Mutating a minibinder against a defensin-like protein

Target, a defensin-like protein from Kalanchoe fedtschenkoi: MSYARKMCTLGIGVCGDNCNSLCKQQNPESEGYCNTDTQIPLCFCVYPCGPPDPPPTCRGGTGACDACGDPCCNERCARSYPGGTGACELVYSGVSGCYCYYPC

Starting minibinder: GKTIYKKDGRTFPSEKDLIQFYLKQAKNSVLRNRGSKSSKFSKKEQLMIFELLIEMFKTPFEVEEVN

Predicted starting complex, target first:
């Protein structure tokens, strides 16, 4: 599973000793830092601006995928784990297992 | 993974490159409005450039790691 992480950076003016405190006052999830690529340092606040991290997900096998396929596997997973979902995944040529994914 | 910096539909390889781009835009804005061809900025012009830069960064830029 792979996805891009987004952080946003917002300027709040000249950087001083209170840059981080000012950032947290405006947004407690932010961290402040001084950028010194200019003559007068800029105070930047960095904060998460993408979707929240998904909850961790666990994976478990529940045996072969018989004739019922993906819908049957999904129902099996929902019965086995709260919030569980599942699908048939190829193990190797001609052989599929029912694999469940559930919040842990 | 590689880090990219995005602002106003543009992509930059570093925060430094992003800052220098907008600093250049602020300087160009002041140059377009002056009657002098001098390469030096007056103290008043330097303050105007910095104020423009501050305003440009009151809208955020994005930092992403991509694999």
């Amino acid at each position: 599973m792979s996805y891009a992480r987004k952080m946003c950076t917002l300027g709040i003016g000249v950087c001083g000793d209170n840059c981080n405190s000012l950032c947290k006052q405006q947004n407690p999830e932010s961290e402040g830092y001084c950028n010194t690529d200019t003559q007068i340092p800029l105070c930047f606040c960095v904060y998460p601006c993408g979707p929240p991290d998904p909850p961790p997900t666990c994976r478990g096998g529940t045996g072969a995928c018989d004739a019922c396929g993906d819908p049957c596997c999904n129902e099996r997973c929902a019965r086995s784990y709260p919030g569980g979902t599942g699908a048939c995944e190829l193990v190797y040529s001609g052989v599929s297992g029912c694999y469940c994914y559930y919040p842990c | 993974g590689k880090t990219i910096y995005k602002k106003d539909g543009r992509t930059f390889p570093s925060e430094k490159d992003l800052i220098q781009f907008y600093l250049k835009q602020a300087k160009n804005s002041v140059l377009r409005n002056r009657g002098s061809k001098s390469s030096k900025f007056s103290k008043k012009e330097q303050l105007m450039i910095f104020e423009l830069l501050i305003e440009m960064f009151k809208t955020p830029f994005e930092v992403e790691e991509v694999n």

All structures and changes in binding described here are computed predictions, and none has been checked by measurement.

Trial 1. How does Phe61Met look for predicted binding? Result: Very poor; modelled binding deteriorates sharply, and the starting design remains the current lead. Phe61, in the binder's third strand, makes a backbone hydrogen bond with target Thr9 and rests against Thr9 and Phe44. With methionine, no reliable bound arrangement emerges. A flexible chain probably supports this strand pairing less well than a broad, rigid ring.

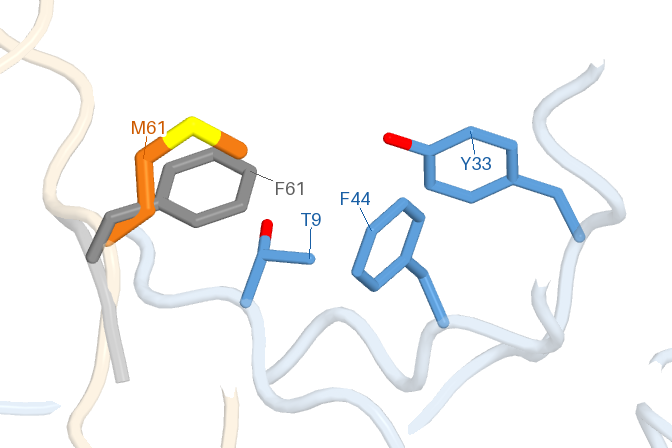
Phe61Met near target Thr9, Tyr33 and Phe44, with the old side chain in gray, the new one in orange and target residues in blue. In every panel, a dashed line is a polar contact in that particular model; some don't hold up in repeat predictions, and the text doesn't count them.

Trial 2. What effect does Glu65Gln have on predicted affinity? Result: None that is discernible, so the mutation is not kept. Glu65, farther along the third strand, only grazes target Ala4, and glutamine has no lasting contact. A charge this peripheral seems to contribute little.

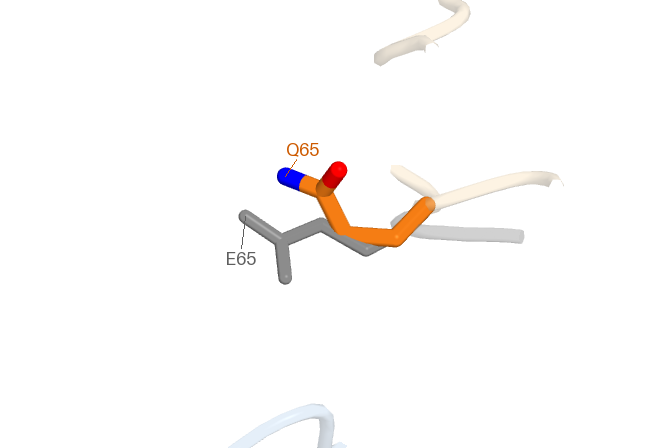
Glu65Gln, with no target residue near enough to be drawn.

Trial 3. Does Phe50Ile/Phe57Leu/Phe61Asn sacrifice predicted binding strength? Result: Yes, a great deal, and the current lead stays. In the binder's second helix, Phe50 covers target Val14, Ile40 and Leu42, while Phe57 lies against target Phe44 and makes a backbone hydrogen bond with Gly11. With these rings and Phe61 all replaced, the complex cannot be modelled with confidence. Losing so much nonpolar surface may be the cause, but no single mutation can be blamed.

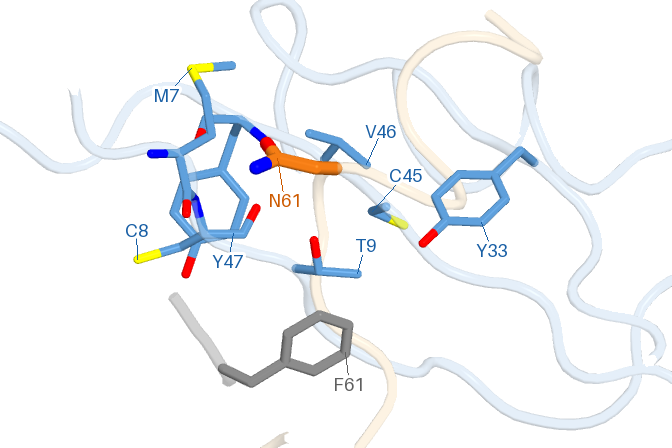
Phe61Asn, laid onto the earlier design's pose, near target Met7, Cys8, Thr9 and Tyr33.

Trial 4. Suppose Ile54Leu were present: would the design be expected to bind more poorly? Result: Yes, so isoleucine stays. Ile54, in the second helix, sits against target Gly13. Leucine keeps that contact and also reaches Leu42, so no lost contact explains the decline. Isoleucine, which branches closer to the backbone, may simply fit better over a glycine.

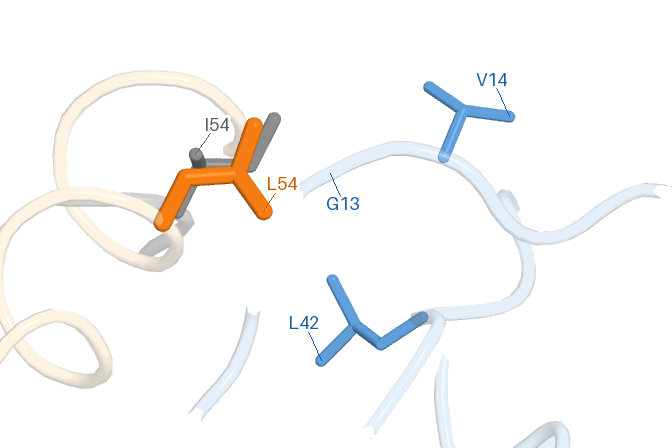
Ile54Leu beside target Gly13, Val14 and Leu42.

Trial 5. Does Glu15Asn cost anything in predicted binding? Result: Yes, much is lost, and the mutation is dropped. From the first helix, Glu15 hydrogen-bonds to target Tyr33 and Asn35 and leans on Tyr33 and Phe44, though it lies near the like charge of Asp37. The asparagine variant has no dependable placement on the target. The shorter, neutral side chain presumably cannot sustain those hydrogen bonds, which seem to outweigh any repulsion.

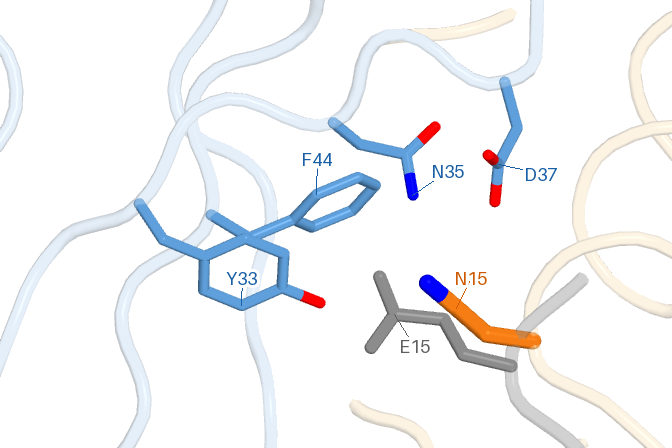
Glu15Asn among target Tyr33, Asn35, Asp37 and Phe44.

Trial 6. Is the Ile19Asn variant predicted to be a stronger binder than the current lead, or a weaker one? Result: A far weaker one, and it is set aside. Ile19, a helical turn beyond Glu15, nestles against target Asn35, Asp37 and Phe44. With asparagine, the binding mode becomes uncertain. Although some of its neighbors are polar, this position probably needs nonpolar bulk to cover the Phe44 ring.

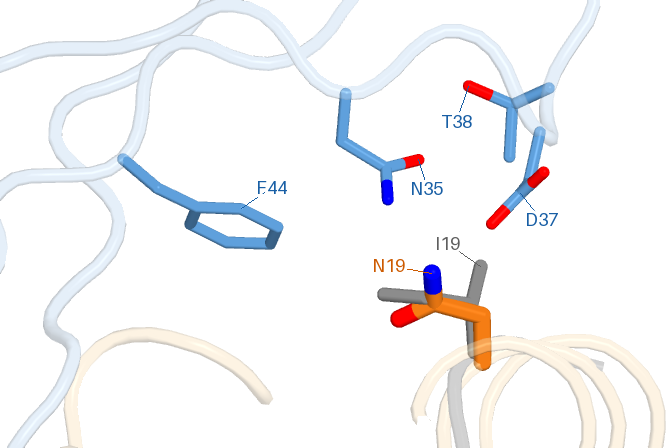
Ile19Asn, laid onto the earlier design's pose, near target Asn35, Asp37, Thr38 and Phe44.

Trial 7. How does Phe57Leu alone look for predicted binding? Result: Promising; modelled binding improves, and this variant becomes the current lead. Leucine preserves the backbone hydrogen bond to target Gly11 and the contact with Phe44. Elsewhere, binder Ile19 loses touch with target Asp37, and binder Gln20 gives up its hydrogen bond to that residue's backbone. The contacts do not explain the gain, though a smaller nonpolar side chain may settle more easily against Phe44. The loss in trial 3 therefore probably involved the other mutations.

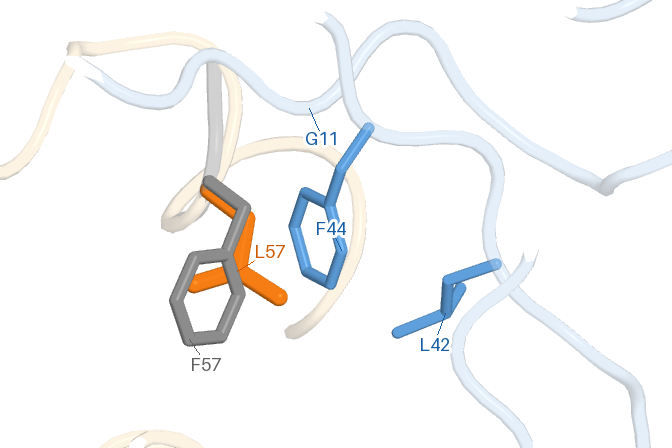
Phe57Leu beside target Gly11, Leu42 and Phe44.

Trial 8. How does Thr11Ile affect computed affinity? Result: There is no discernible effect, and the current lead is unchanged. Binder position 11 lies in the second strand and makes no persistent target contact as either threonine or isoleucine. Both branch near the backbone and suit a strand, which may be why they are interchangeable here.

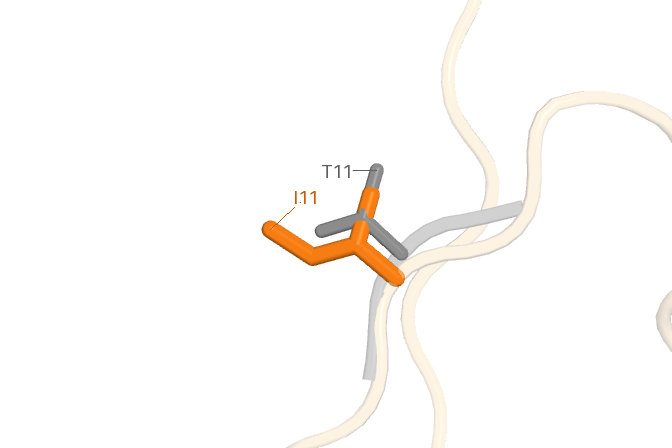
Thr11Ile, with no target residue close enough to show.

Trial 9. Does Glu15Thr sacrifice modelled binding strength? Result: Yes, severely, so glutamate is retained. Threonine only brushes target Tyr33, Asn35 and Phe44, and the hydrogen bonds of Glu15 are gone. Binder Phe61 also comes off target Phe44, while binder Ile54 picks up Leu42. Together with Glu15Asn, this suggests that polarity alone is not enough: the position appears to need glutamate's reach, its charge, or both.

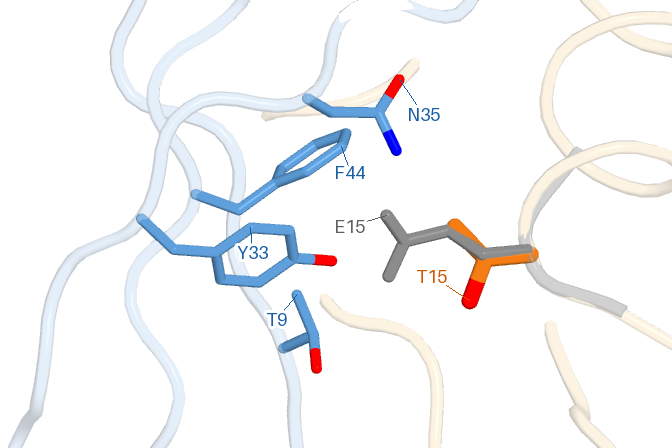
Glu15Thr near target Thr9, Tyr33, Asn35 and Phe44.

Trial 10. Suppose Asp17Leu were present: would predicted binding be poorer? Result: No, about as good as before, and the mutation is not adopted. Position 17 is in the binder's first helix, but neither aspartate nor leucine engages the target steadily. Even a swap from charged to nonpolar seems to matter little at a site outside the interface.

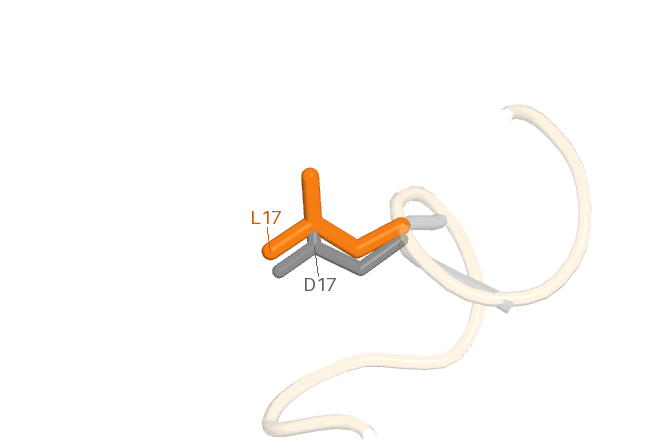
Asp17Leu, with no target residue within drawing range.

Trial 11. Does Glu62Lys cost anything in computed binding? Result: Yes, a great deal, and the current lead stands. Glu62, in the third strand, lies along target Lys6 and forms a salt bridge with it. The lysine variant docks differently, with the new side chain just skimming target Thr9 and Leu10. Turning an attraction into a repulsion between positive charges plausibly drives the binder out of position.

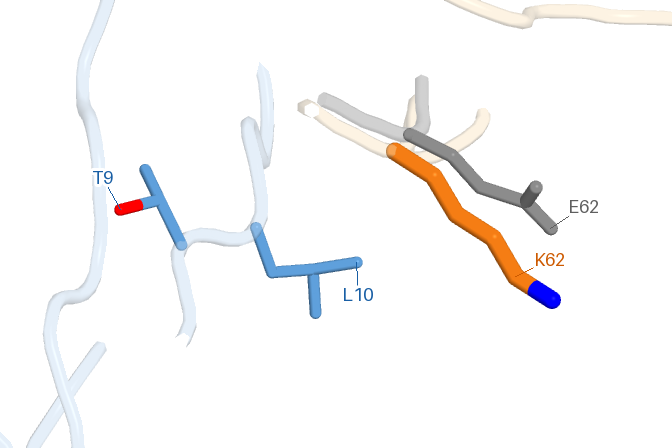
Glu62Lys, with the old binder laid onto the new pose, near target Thr9 and Leu10.

Trial 12. With Leu57 now in place, is the Phe61Met variant a stronger or a weaker binder in the predictions? Result: A weaker one, so Phe61 stays. This time methionine keeps the backbone hydrogen bond to target Thr9 and the contacts with Thr9 and Phe44. The loss is milder than in trial 1 but points the same way. Since the partners are unchanged, the difference may lie in how well a flat aromatic ring fits against them.

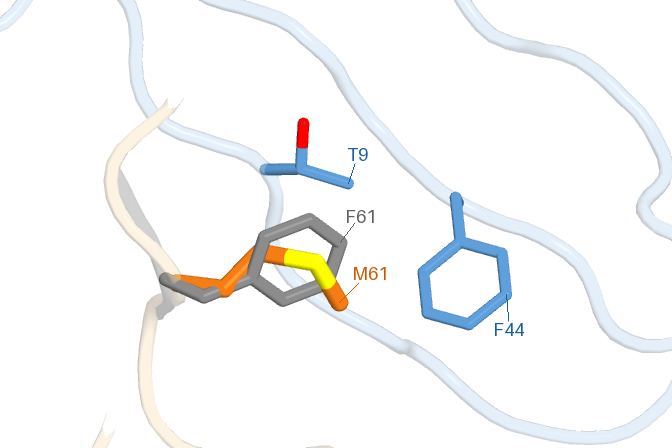
Phe61Met beside target Thr9 and Phe44.

Trial 13. How does Lys16Ala/Phe50Met/Glu62Gly look for predicted binding? Result: Poor; modelled binding deteriorates, and none of these is kept. In the first helix, Lys16 rests on target Asp37, which alanine scarcely reaches. Met50 holds target Ile40 but releases Val14 and Leu42, while binder Ile54 gains Leu42. Gly62 forfeits the salt bridge to target Lys6 and only grazes Met7 and Cys8. That missing bridge is a reasonable suspect, but the mutations' effects cannot be separated.

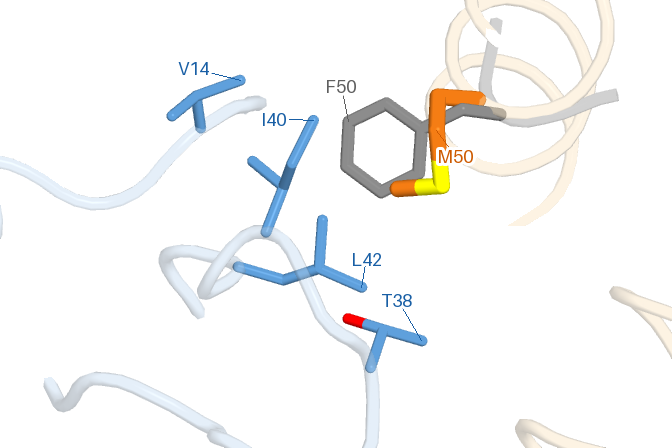
Phe50Met near target Val14, Thr38, Ile40 and Leu42.

Trial 14. What does Leu57Lys do to predicted affinity? Result: Affinity decreases steeply, and leucine remains. Leu57 sits against target Phe44 with its backbone bonded to Gly11, whereas the lysine variant finds no convincing bound position. Both phenylalanine and leucine are accommodated here, so the likely problem is bringing a charge into a nonpolar contact, where shedding its water is costly.

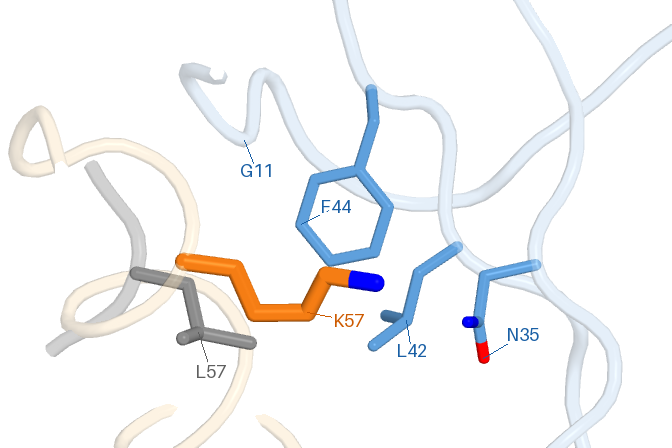
Leu57Lys, laid onto the earlier design's pose, near target Gly11, Asn35, Leu42 and Phe44.

Trial 15. Does Lys58Arg sacrifice expected binding strength? Result: Yes, and the current lead keeps its lysine. Lys58, in the second helix, lightly touches target Leu10, Gly11 and Ile12. Arginine carries the same charge, makes the same faint contacts and also brushes Gly13. These contacts offer no clear reason for the loss.

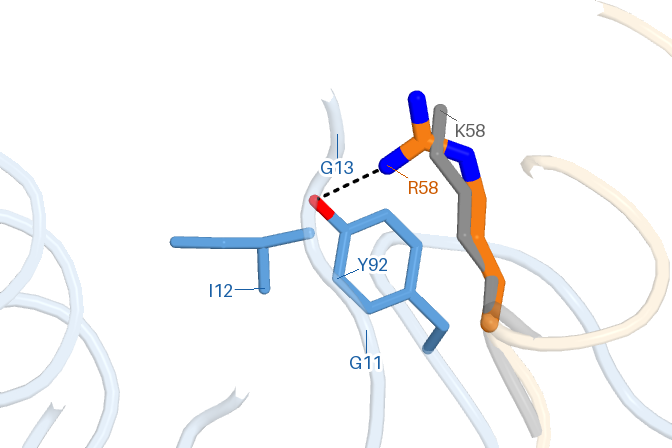
Lys58Arg, with the old binder laid onto the new pose, near target Gly11, Ile12, Gly13 and Tyr92.

Trial 16. Suppose Phe50Trp/Leu57Tyr/Phe61Arg were present: would the design become a poorer binder in the model? Result: Yes, a much poorer one, and it is discarded. The original residues cover target Val14, Ile40 and Leu42 from position 50, and Phe44 from positions 57 and 61. The variant yields no trustworthy complex. Larger rings could crowd the interface, and arginine puts a charge near Phe44, but this trial cannot tell those explanations apart.

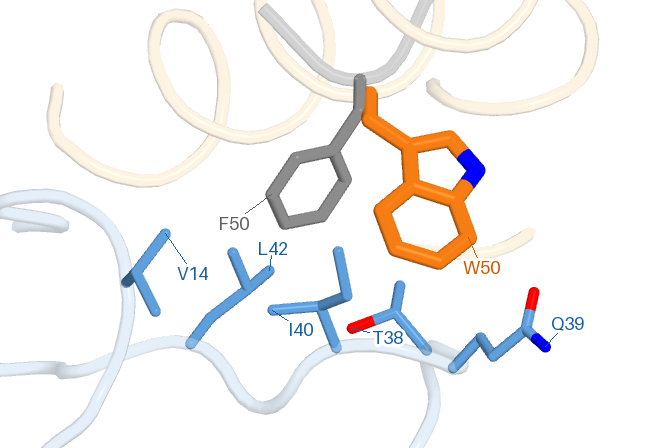
Phe50Trp, laid onto the earlier design's pose, near target Val14, Gln39, Ile40 and Leu42.

Trial 17. Does Gln20His/Lys58Leu/Glu62Tyr cost anything in predicted binding? Result: Yes, the loss is large, and the current lead holds. His20, in the first helix, hydrogen-bonds to the backbone of target Asp37, which Gln20 was hardly touching. Leu58 makes the same faint contacts as lysine. Tyr62 lies against target Lys6 and Cys8 but cannot form the salt bridge. The binder shifts, its Glu15 leaving target Phe44 and its Phe50 leaving Val14. Every variant lacking Glu62 fares worse, although the other mutations may contribute here.

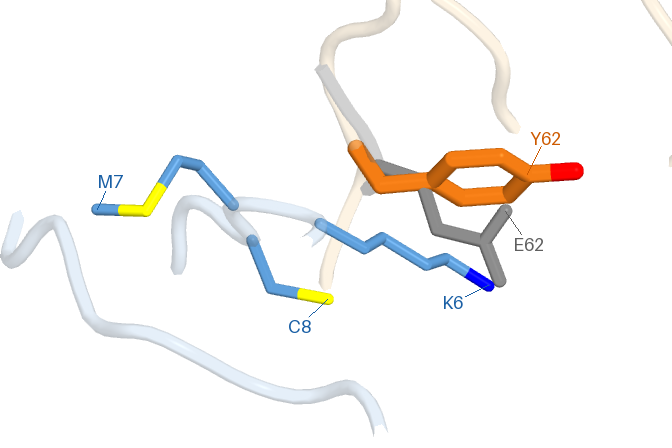
Glu62Tyr beside target Lys6, Met7 and Cys8.

Trial 18. Is the Lys2Arg/Thr11Ile/Phe50Asn variant predicted to bind more strongly than the current lead, or more weakly? Result: More strongly, and all three mutations are carried forward. Positions 2 and 11, in the binder's first and second strands, have no steady target contact before or after. Asn50 keeps target Ile40 but lets go of Val14 and Leu42. Meanwhile binder Ile19 gains contact with target Asn35, and binder Ile54 with Ile40. A smaller residue at 50 may let the helices settle differently, and Thr11Ile alone made no difference, but neither Phe50Asn nor Lys2Arg is tested separately, so the credit belongs to the combination.

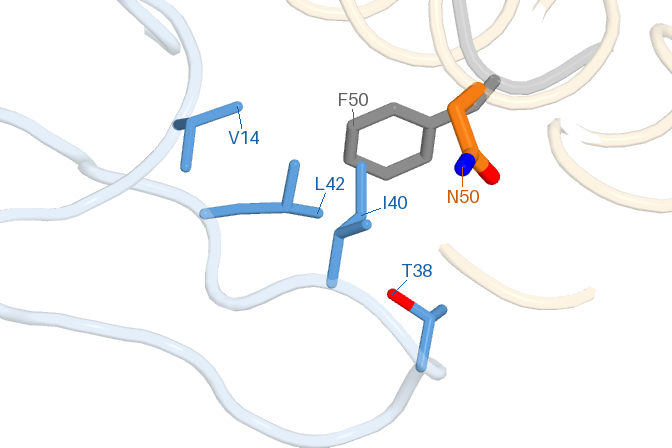
Phe50Asn near target Val14, Thr38, Ile40 and Leu42.

The best design overall carries Lys2Arg/Thr11Ile/Phe50Asn/Phe57Leu. It is predicted to bind better than the starting design, and its interface is modelled with confidence.

Final minibinder: GRTIYKKDGRIFPSEKDLIQFYLKQAKNSVLRNRGSKSSKFSKKEQLMINELLIEMLKTPFEVEEVN

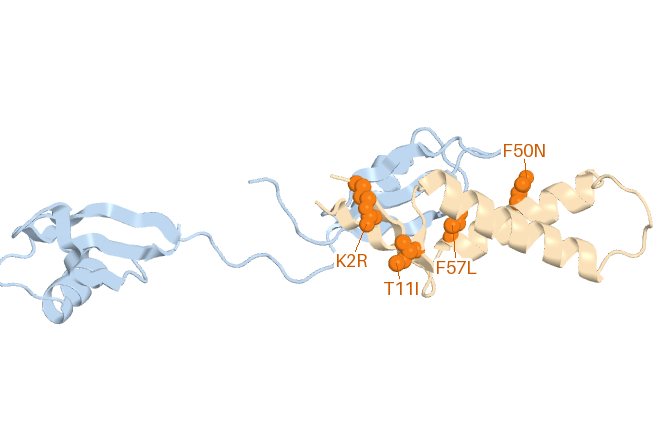
The whole final complex, with the target in pale blue, the binder in pale orange and the side chains that differ from the start as orange spheres.

What does this target want from a binder? The predictions favor backbone pairing along its strand from Met7 to Gly11, supplied by binder Val63, Phe61 and Leu57, with Pro60 resting on target Leu10. They also favor nonpolar cover for target Phe44: isoleucine at binder position 19, an aromatic ring at 61, and leucine over phenylalanine at 57. Against target Gly13, isoleucine at 54 is preferred to leucine.

On the polar side, the predictions favor glutamate at binder position 15, reaching target Tyr33 and Asn35, and glutamate at 62, pairing with target Lys6. Binder Lys16 stays against target Asp37, though its contribution is never isolated. Position 50 need not be aromatic, since asparagine serves beside target Ile40 in the final combination, and the individual swaps at 11, 17 and 65 change little.

The changes to avoid, by these predictions, are shorter polar side chains at 15, asparagine at 19, lysine at 57 or 62, arginine at 58 and methionine at 61. Touching more of the target is not in itself a reason to expect stronger binding.